# A nanobody against the acidic strands of a DUF4097 protein

A lone glutamine sat in the middle of this site, ringed by aspartates and glutamates on a row of β-strands. The target was a DUF4097 domain-containing protein, and the binder a 122-residue nanobody.

Target sequence: MADVKQVGALLLVTGIGLGIWTWGDKQSDDTHEVSERISTLRLDSPDSDVTVQVGDGSETTVQEKRKYWLLKRDTGFSVDGDTLKLDGDCGWHCRADYVVTVPRGTKVTGDNGSGDLSISGTGAIDLKSRSGEVEVSDVAGDVKLDLTSGDVQVDRLTGRLEVQSTSGDIEASGLKGGPVTVRTTSGDLNVDLAEPNDVTADVTSGDVEVSAPSGAYRIETETRSGEVDNELGDTSTADHTIRATTVSGDVELTARGS

Starting nanobody: EVQLVESGGGLVQPGGSLRLSCAASGFFFGARWMSWVRQAPGKGLEWIGRITPSGSTNYNPSLESLVTISRDNSKNTLYLQMNSLRAEDTATYYCARRVFVFRYGVKKPDYWGQGTTVTVSS

Computed backbone of the complex, before any changes:
């Protein structure tokens, strides 16, 4: 009785052809425990899909899903002091995606070339991305996002929000604890405040919608080729200013009842 | 390839309850925000809500008291629990990914299923 070791499709080819079949895509899904206490996660252009979530304690884990040709490669992360660095370099013909679990309050910084980013429960965020979608939720701390293209969605933030993009839609809701600045050149902006605060929402080509609790606001709105619909009124002596502008598109300010 | 398959629709009486399921494959489900949207006959897409990978939810305020979204990342399954159903809740319900909400509607999602139909009728 002979046992057969299976190496994918390698057994379907001649001896020379076996080398060809070993170049097919392979995958691994490994979880690594990080012994160091991490306070900062830094993305160093990993060009990966990255998910960041928080755990119950002080532990940090990196789940690394690699797709590679031929042989399993190195990890695409390293630790320097209390900083966990993701560069996504897992070797020749290797692409990696990440799920990182960090302690609450961990900062997230750096840049990603392309790939989707999903960040939940962390401290402050300061990230750049060339392309891909960015999803941020349940953050206590300031958030700064600078994109070239791709859509941004933010939900439940306590802190300052600053989002700048060239192309893409920006939706941010559940916002409190700091002022809000969202800008894009092309795309729609939707800002929904959980409490009164300052807003700057500017686009060149696209619509702007700002929703805020009923109350007194100083209002600055402008569009060149569209309509303005303002339910918030305009109280020149109010503590908070809502600025919403576009060139080609509509501006809609709505009051949300208390 | 990304696949989202909704199930659990059917006929239900007013005031009744129904739980919908969505089986996901072809992507890392545990890493993604997921959404439910619906489309009543002759109407546009209406956002129901979304859920983060960790289970935090955000709902359309007009539906918040009627619905609960949950997920089981180990089974790659998204759920929608609906209670106290009314005739106006008759719609095709879709599991969706990358849903952008604007003016209380939705832009067409990048990824969504074929839908499951819920009919609320006595």
């Amino acid at each position: 009785m002979a046992d057969v070791k299976q190496v994918g499709a390698l057994l379907l080819v001649t001896g020379i052809g076996l080398g060809i079949w070993t170049w097919g895509d392979k995958q691994s899904d490994d979880t690594h425990e990080v012994s160091e206490r991490i306070s900062t996660l830094r993305l160093d252009s990993p060009d990966s899909d990255v998910t960041v979530q928080v755990g119950d304690g002080s532990e940090t884990t990196v789940q690394e899903k690699r797709k590679y040709w031929l042989l399993k490669r190195d990890t695409g992360f390293s630790v320097d002091g209390d900083t966990l660095k993701l560069d996504g370099d897992c070797g020749w013909h290797c692409r990696a995606d990440y799920v990182v679990t960090v302690p609450r309050g961990t900062k997230v910084t750096g840049d990603n070339g392309s790939g989707d980013l999903s960040i939940s429960g962390t401290g402050a965020i300061d990230l750049k991305s060339r392309s891909g979608e960015v999803e941020v939720s349940d953050v206590a701390g300031d958030v700064k996002l600078d994109l070239t293209s791709g859509d941004v969605q933010v939900d439940r933030l306590t802190g300052r929000l600053e989002v700048q993009s060239t192309s893409g839609d920006i939706e941010a809701s559940g916002l409190k604890g700091g002022p809000v600045t969202v800008r894009t050149t092309s795309g729609d902006l939707n800002v929904d405040l959980a409490e009164p605060n300052d807003v700057t929402a500017d686009v060149t080509s696209g619509d702007v919608e700002v929703s805020a609790p009923s109350g007194a606001y100083r209002i600055e709105t402008e569009t060149r080729s569209g309509e303005v619909d303002n339910e918030l009124g305009d109280t020149s002596t109010a503590d908070h200013t809502i600025r919403a502008t576009t060139v080609s598109g509509d501006v809609e300010l709505t009051a949300r009842g208390s | 390839e990304v696949q989202l398959v909704e199930s659990g629709g059917g006929l239900v009486q007013p005031g009744g309850s129904l739980r919908l399921s969505c089986a996901a494959s072809g992507f890392f489900f545990g890493a993604r925000w997921m959404s439910w949207v619906r489309q009543a006959p002759g109407k546009g897409l209406e956002w129901i809500g979304r859920i983060t990978p960790s289970g935090s939810t955000n709902y359309n305020p007009s539906l918040e008291s009627l619905v609960t979204i949950s997920r089981d990342n180990s089974k790659n399954t998204l759920y929608l629990q609906m209670n106290s159903l009314r005739a106006e809740d008759t719609a095709t319900y879709y599991c969706a990914r990358r849903v952008f909400v604007f003016r209380y509607g939705v832009k067409k999602p990048d990824y969504w299923g074929q839908g499951t139909t819920v009919t609320v009728s006595s």

All structures and binding effects here were computed, not measured. Numbering runs sequentially along each chain, without an antibody scheme. Each variant was made from the running best and compared with it.

## The CDR3 loop

Re: V to N at position 99, V to H at 101 and F to I at 102, the prediction was looser binding. The nanobody adopted a different pose, losing backbone hydrogen bonds to the target's central Q153 and to N190, while residues 101 and 102 moved against target E252. No single substitution could be blamed.

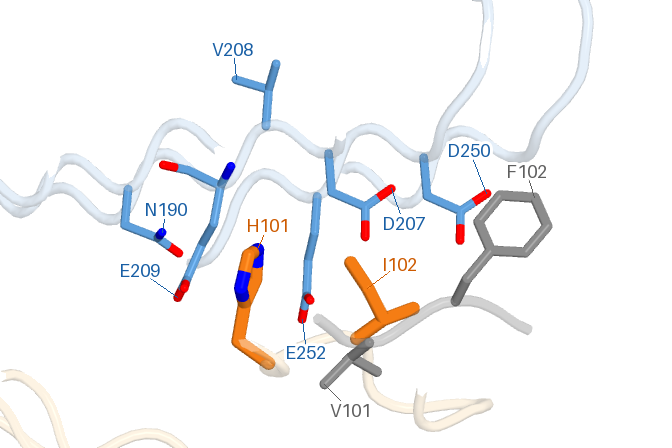
F to I at 102 and V to H at 101 near target N190, D250 and E252, with the old binder overlaid on the new pose (old side chains gray, new orange, target blue). Only one of the repeated predictions is pictured each time, with dashes for its possible hydrogen bonds; the text goes by what most predictions agree on, which may be fewer bonds.

With F to H at position 102 alone, the binder was expected to bind less tightly. Phenylalanine had rested on target D188, N190 and E209, whereas histidine only grazed the last two. This patch probably preferred a larger nonpolar surface, despite its charges.

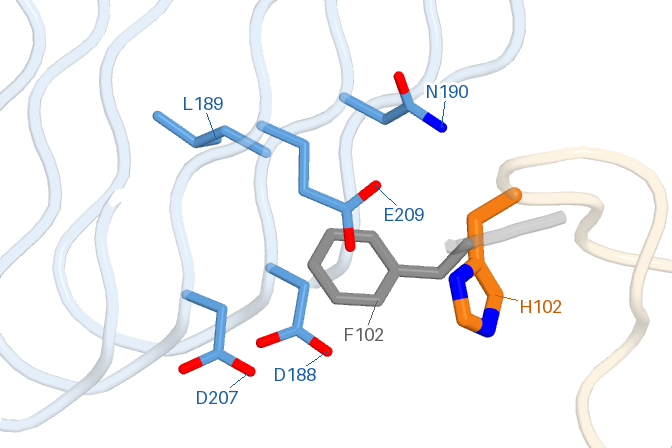
F to H at 102, beside target D188, N190 and E209.

## CDR2, CDR1 and the central strands

The predicted outcome of S to F at position 54 was no real change in binding. This CDR2 serine had no stable partner, and the ring reached target Q53 and S120. The added contact brought no evident benefit, so the starting design stayed.

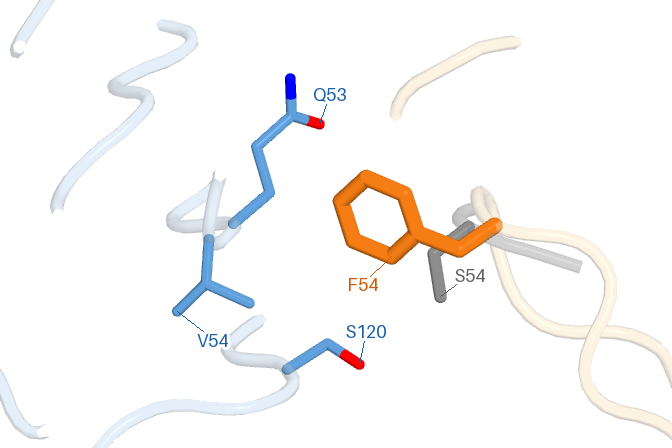
S to F at 54, beside target Q53 and S120.

Together, A to S at position 31, S to I at 56 and V to I at 99 appeared detrimental to modelled binding. Residue 31 in CDR1 loosened its contact with target T51, I56 only brushed the surface, and I99 kept the backbone bond to target Q153. Lost packing may have mattered, but it was not tested separately.

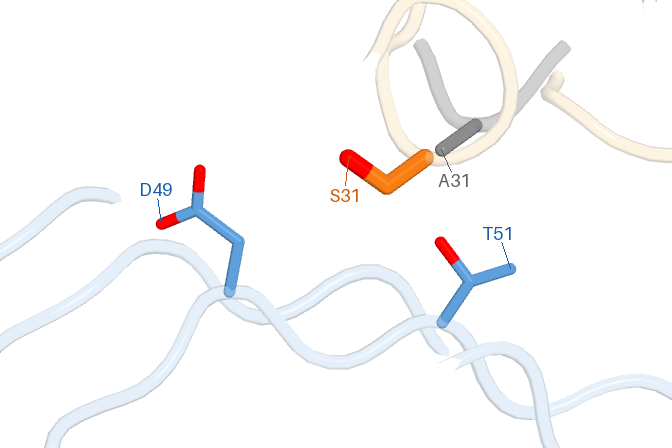
A to S at 31, beside target D49 and T51.

Under F to N at position 100, predicted affinity fell sharply. The CDR3 ring had lain across target Q153, D169 and E171. Asparagine instead hydrogen-bonded to target D151 and D169, and binder V101 lost its backbone bond to target N190. Polar side chains have carbon stems that a ring can cover, and new hydrogen bonds apparently could not replace that packing.

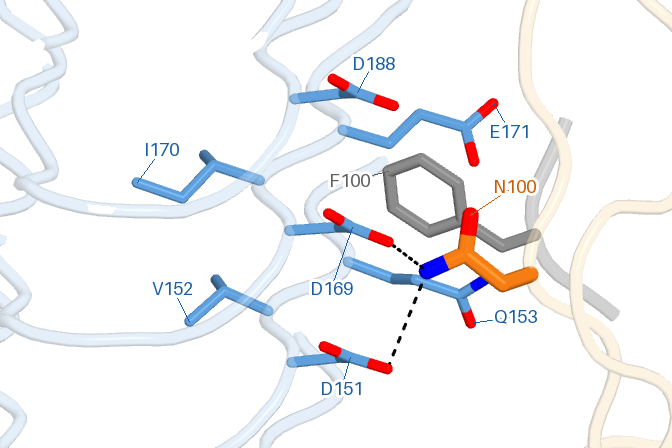
F to N at 100, among target D151, Q153, D169 and E171.

As for W to F at position 33, the prediction was tighter binding. The smaller CDR1 ring kept the backbone bond to target E135 and the contacts with E135 and Q153, while adding S137 and D155. Binder T52 also settled against target S137 and D155 and bonded to D138, suggesting that less bulk let CDR2 seat better. This variant became the running best.

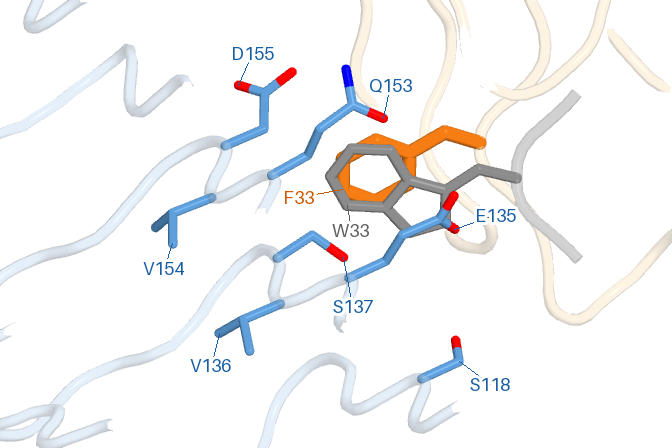
W to F at 33, over target E135, S137, Q153 and D155.

## The aromatic contacts of CDR1 and CDR3

With F to W at position 33, F to W at 100 and Y to G at 104, the binder was expected to bind far less tightly. Both tryptophans made broad contact, and residue 104 hardly engaged before or after. However, binder T52 and S54 lost their bonds to target D138. Extra bulk may have displaced CDR2, though the three effects could not be separated.

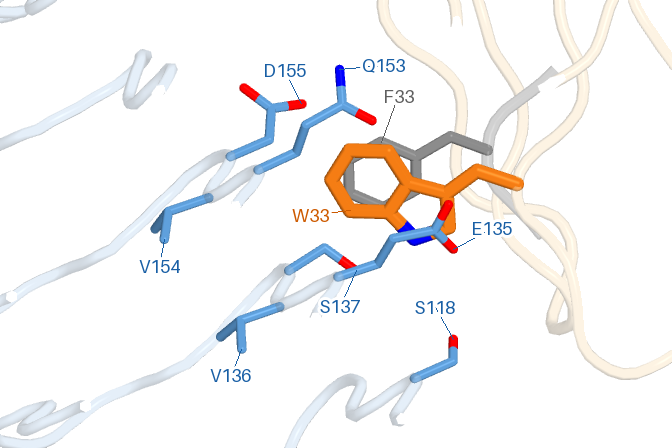
F to W at 33, over target E135, Q153, V154 and D155.

The computed outcome of F to L at position 28, V to Y at 99 and F to Y at 100 was a loss of binding. L28 still touched the target's V99 and added T51. Binder Y99, however, lost the backbone bond to target Q153, and Y100 retained only target D169 from a broad patch. Disturbed CDR3 seating was a plausible cause.

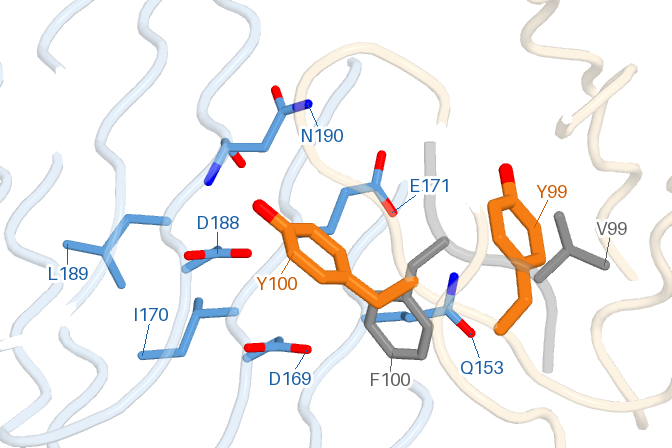
F to Y at 100 and V to Y at 99, near target Q153, D169 and E171.

The combination of F to W at position 28, F to K at 33 and V to Y at 101 appeared highly detrimental to predicted binding. The pose shifted, with W28 spreading toward target Q63 and Y98, and Y101 bonding to target Q153, D155 and E171 instead of N190. K33 bonded to target S120 and S137 but gave up the ring's packing on Q153 and D155. The new contacts seemingly did not compensate.

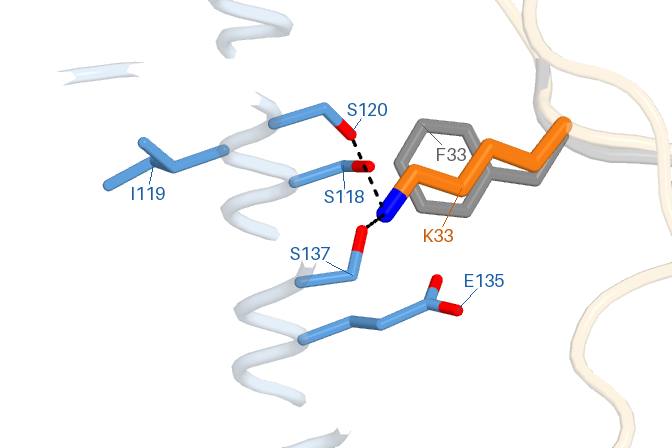
F to K at 33 near target S120, E135 and S137, with the old binder overlaid on the new pose.

## The flanks of the site

Under F to M at position 102, predicted affinity held steady. Methionine covered target D188, L189, N190 and E209 as the ring had, trading D169 for D207. A flexible nonpolar chain therefore seemed sufficient here, but the running best was unchanged.

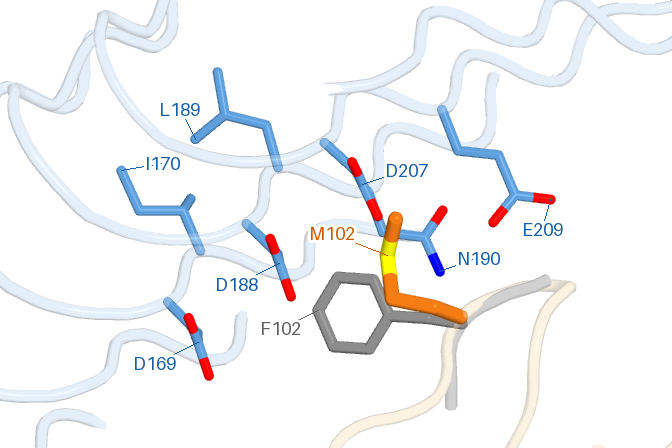
F to M at 102, against target D188, L189, N190 and D207.

Re: R to K at position 32, T to V at 52 and F to M at 102, the prediction was tighter binding. K32 exchanged salt bridges with target D116 and E135 for a hydrogen bond to S118. V52 stayed against target S137 and D155 without threonine's bond to D138, and M102 lay along target D188, L189, N190 and D207. Binder S56 swapped its bond with target D138 for one with R156. All three substitutions were carried forward.

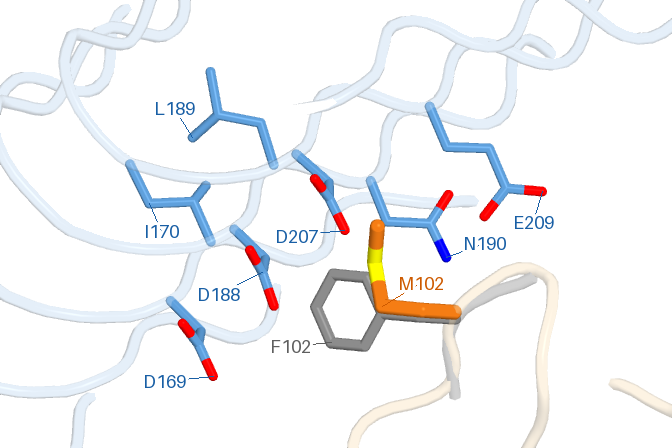
F to M at 102 in the combined variant, against target D188, N190 and D207.

With K to R at position 32, the binder was expected to bind about as tightly. Arginine regained the salt bridge to target E135 in place of lysine's bond to S118, to no clear advantage, so lysine stayed. Since the substitutions at 32 and 102 were each neutral alone, V52 was the likeliest source of the preceding gain. Valine has threonine's shape but no hydroxyl to strip of water.

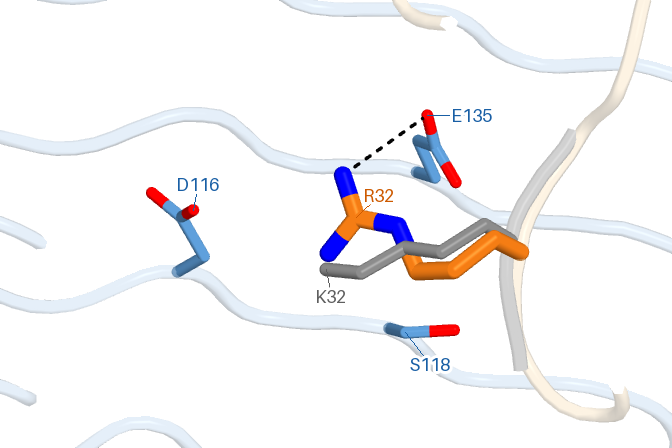
K to R at 32, near target D116, S118 and E135.

## The acids around Q153

The predicted outcome of F to L at position 33, S to E at 56 and R to N at 98 was a large loss of binding. Leucine no longer reached target V136, S137 or Q153. E56 touched target R156 without serine's hydrogen bond, and N98 lost the salt bridge to target E133. Any of these could have contributed.

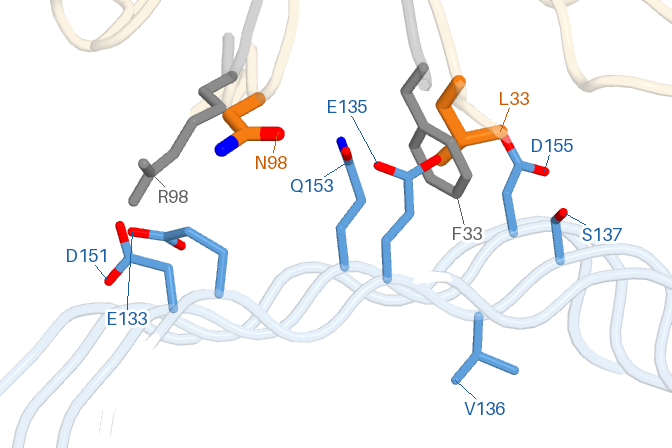
F to L at 33 and R to N at 98, near target E133, E135, Q153 and D155.

F to K at position 100 appeared strongly detrimental to modelled binding. Lysine formed a salt bridge with target D151 but left Q153, D169 and E171 without the ring's cover. As with asparagine, a polar partnership seemed a poor exchange for broad packing.

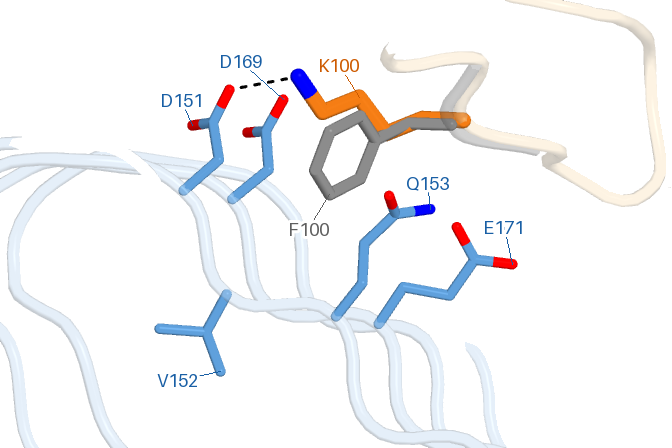
F to K at 100, among target D151, Q153, D169 and E171.

Under V to K at position 52, computed affinity dropped steeply. Lysine abandoned valine's seat on target S137 and D155 to reach S120 and pair with D138, which put it near the positive R156. Lost packing and charge repulsion probably outweighed the salt bridge.

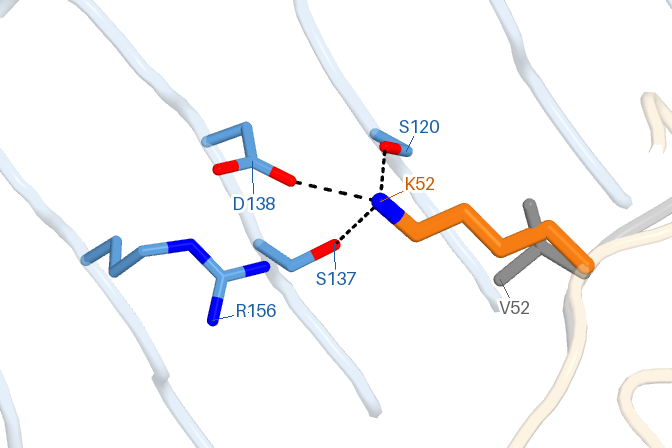
V to K at 52 near target S120, D138 and R156, with the old binder overlaid on the new pose.

As for V to H at position 99, the prediction was looser binding. The backbone bond to target Q153 survived, and the contacts did not explain the loss.

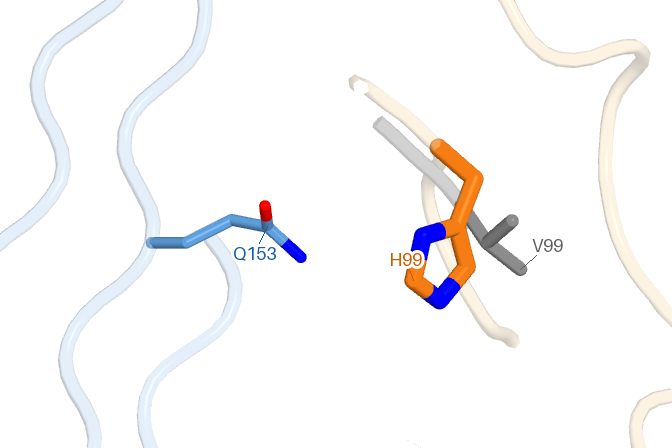
V to H at binder position 99, beside target Q153.

## The whole interface

The best design carried R to K at position 32, W to F at 33, T to V at 52 and F to M at 102. It was predicted to bind far better than the start, with a confidently modelled interface.

Final sequence: EVQLVESGGGLVQPGGSLRLSCAASGFFFGAKFMSWVRQAPGKGLEWIGRIVPSGSTNYNPSLESLVTISRDNSKNTLYLQMNSLRAEDTATYYCARRVFVMRYGVKKPDYWGQGTTVTVSS

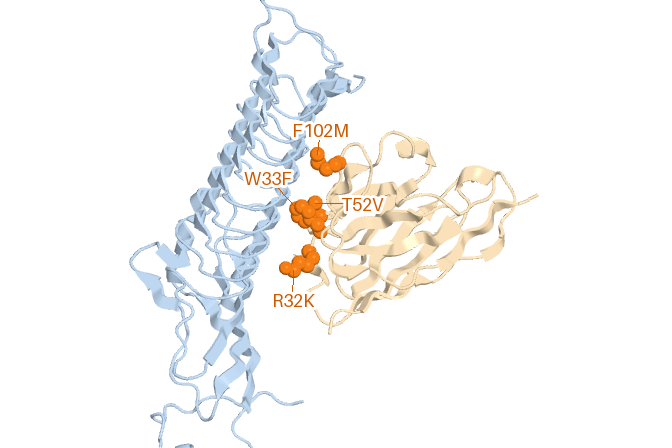
The final complex, with the target pale blue, the binder pale orange and the side chains changed from the start as orange spheres.

The predictions favored well-fitted nonpolar side chains on this acidic face. That meant phenylalanines at binder positions 33 and 100 around target Q153, probably valine at 52 against target S137 and D155, and phenylalanine or methionine at 102. Position 32 accepted lysine or arginine.

Around that core, the favored design kept backbone bonds from binder V99 and V101 to target Q153 and N190. Binder R50, R98, R103 and K107 paired with target acids, although none was tested alone. The predictions argued against lysine at 52 or 100, asparagine at 100, histidine at 99 or 102, and tryptophan at 33. Above all, they discouraged giving up a packed side chain just to gain a salt bridge.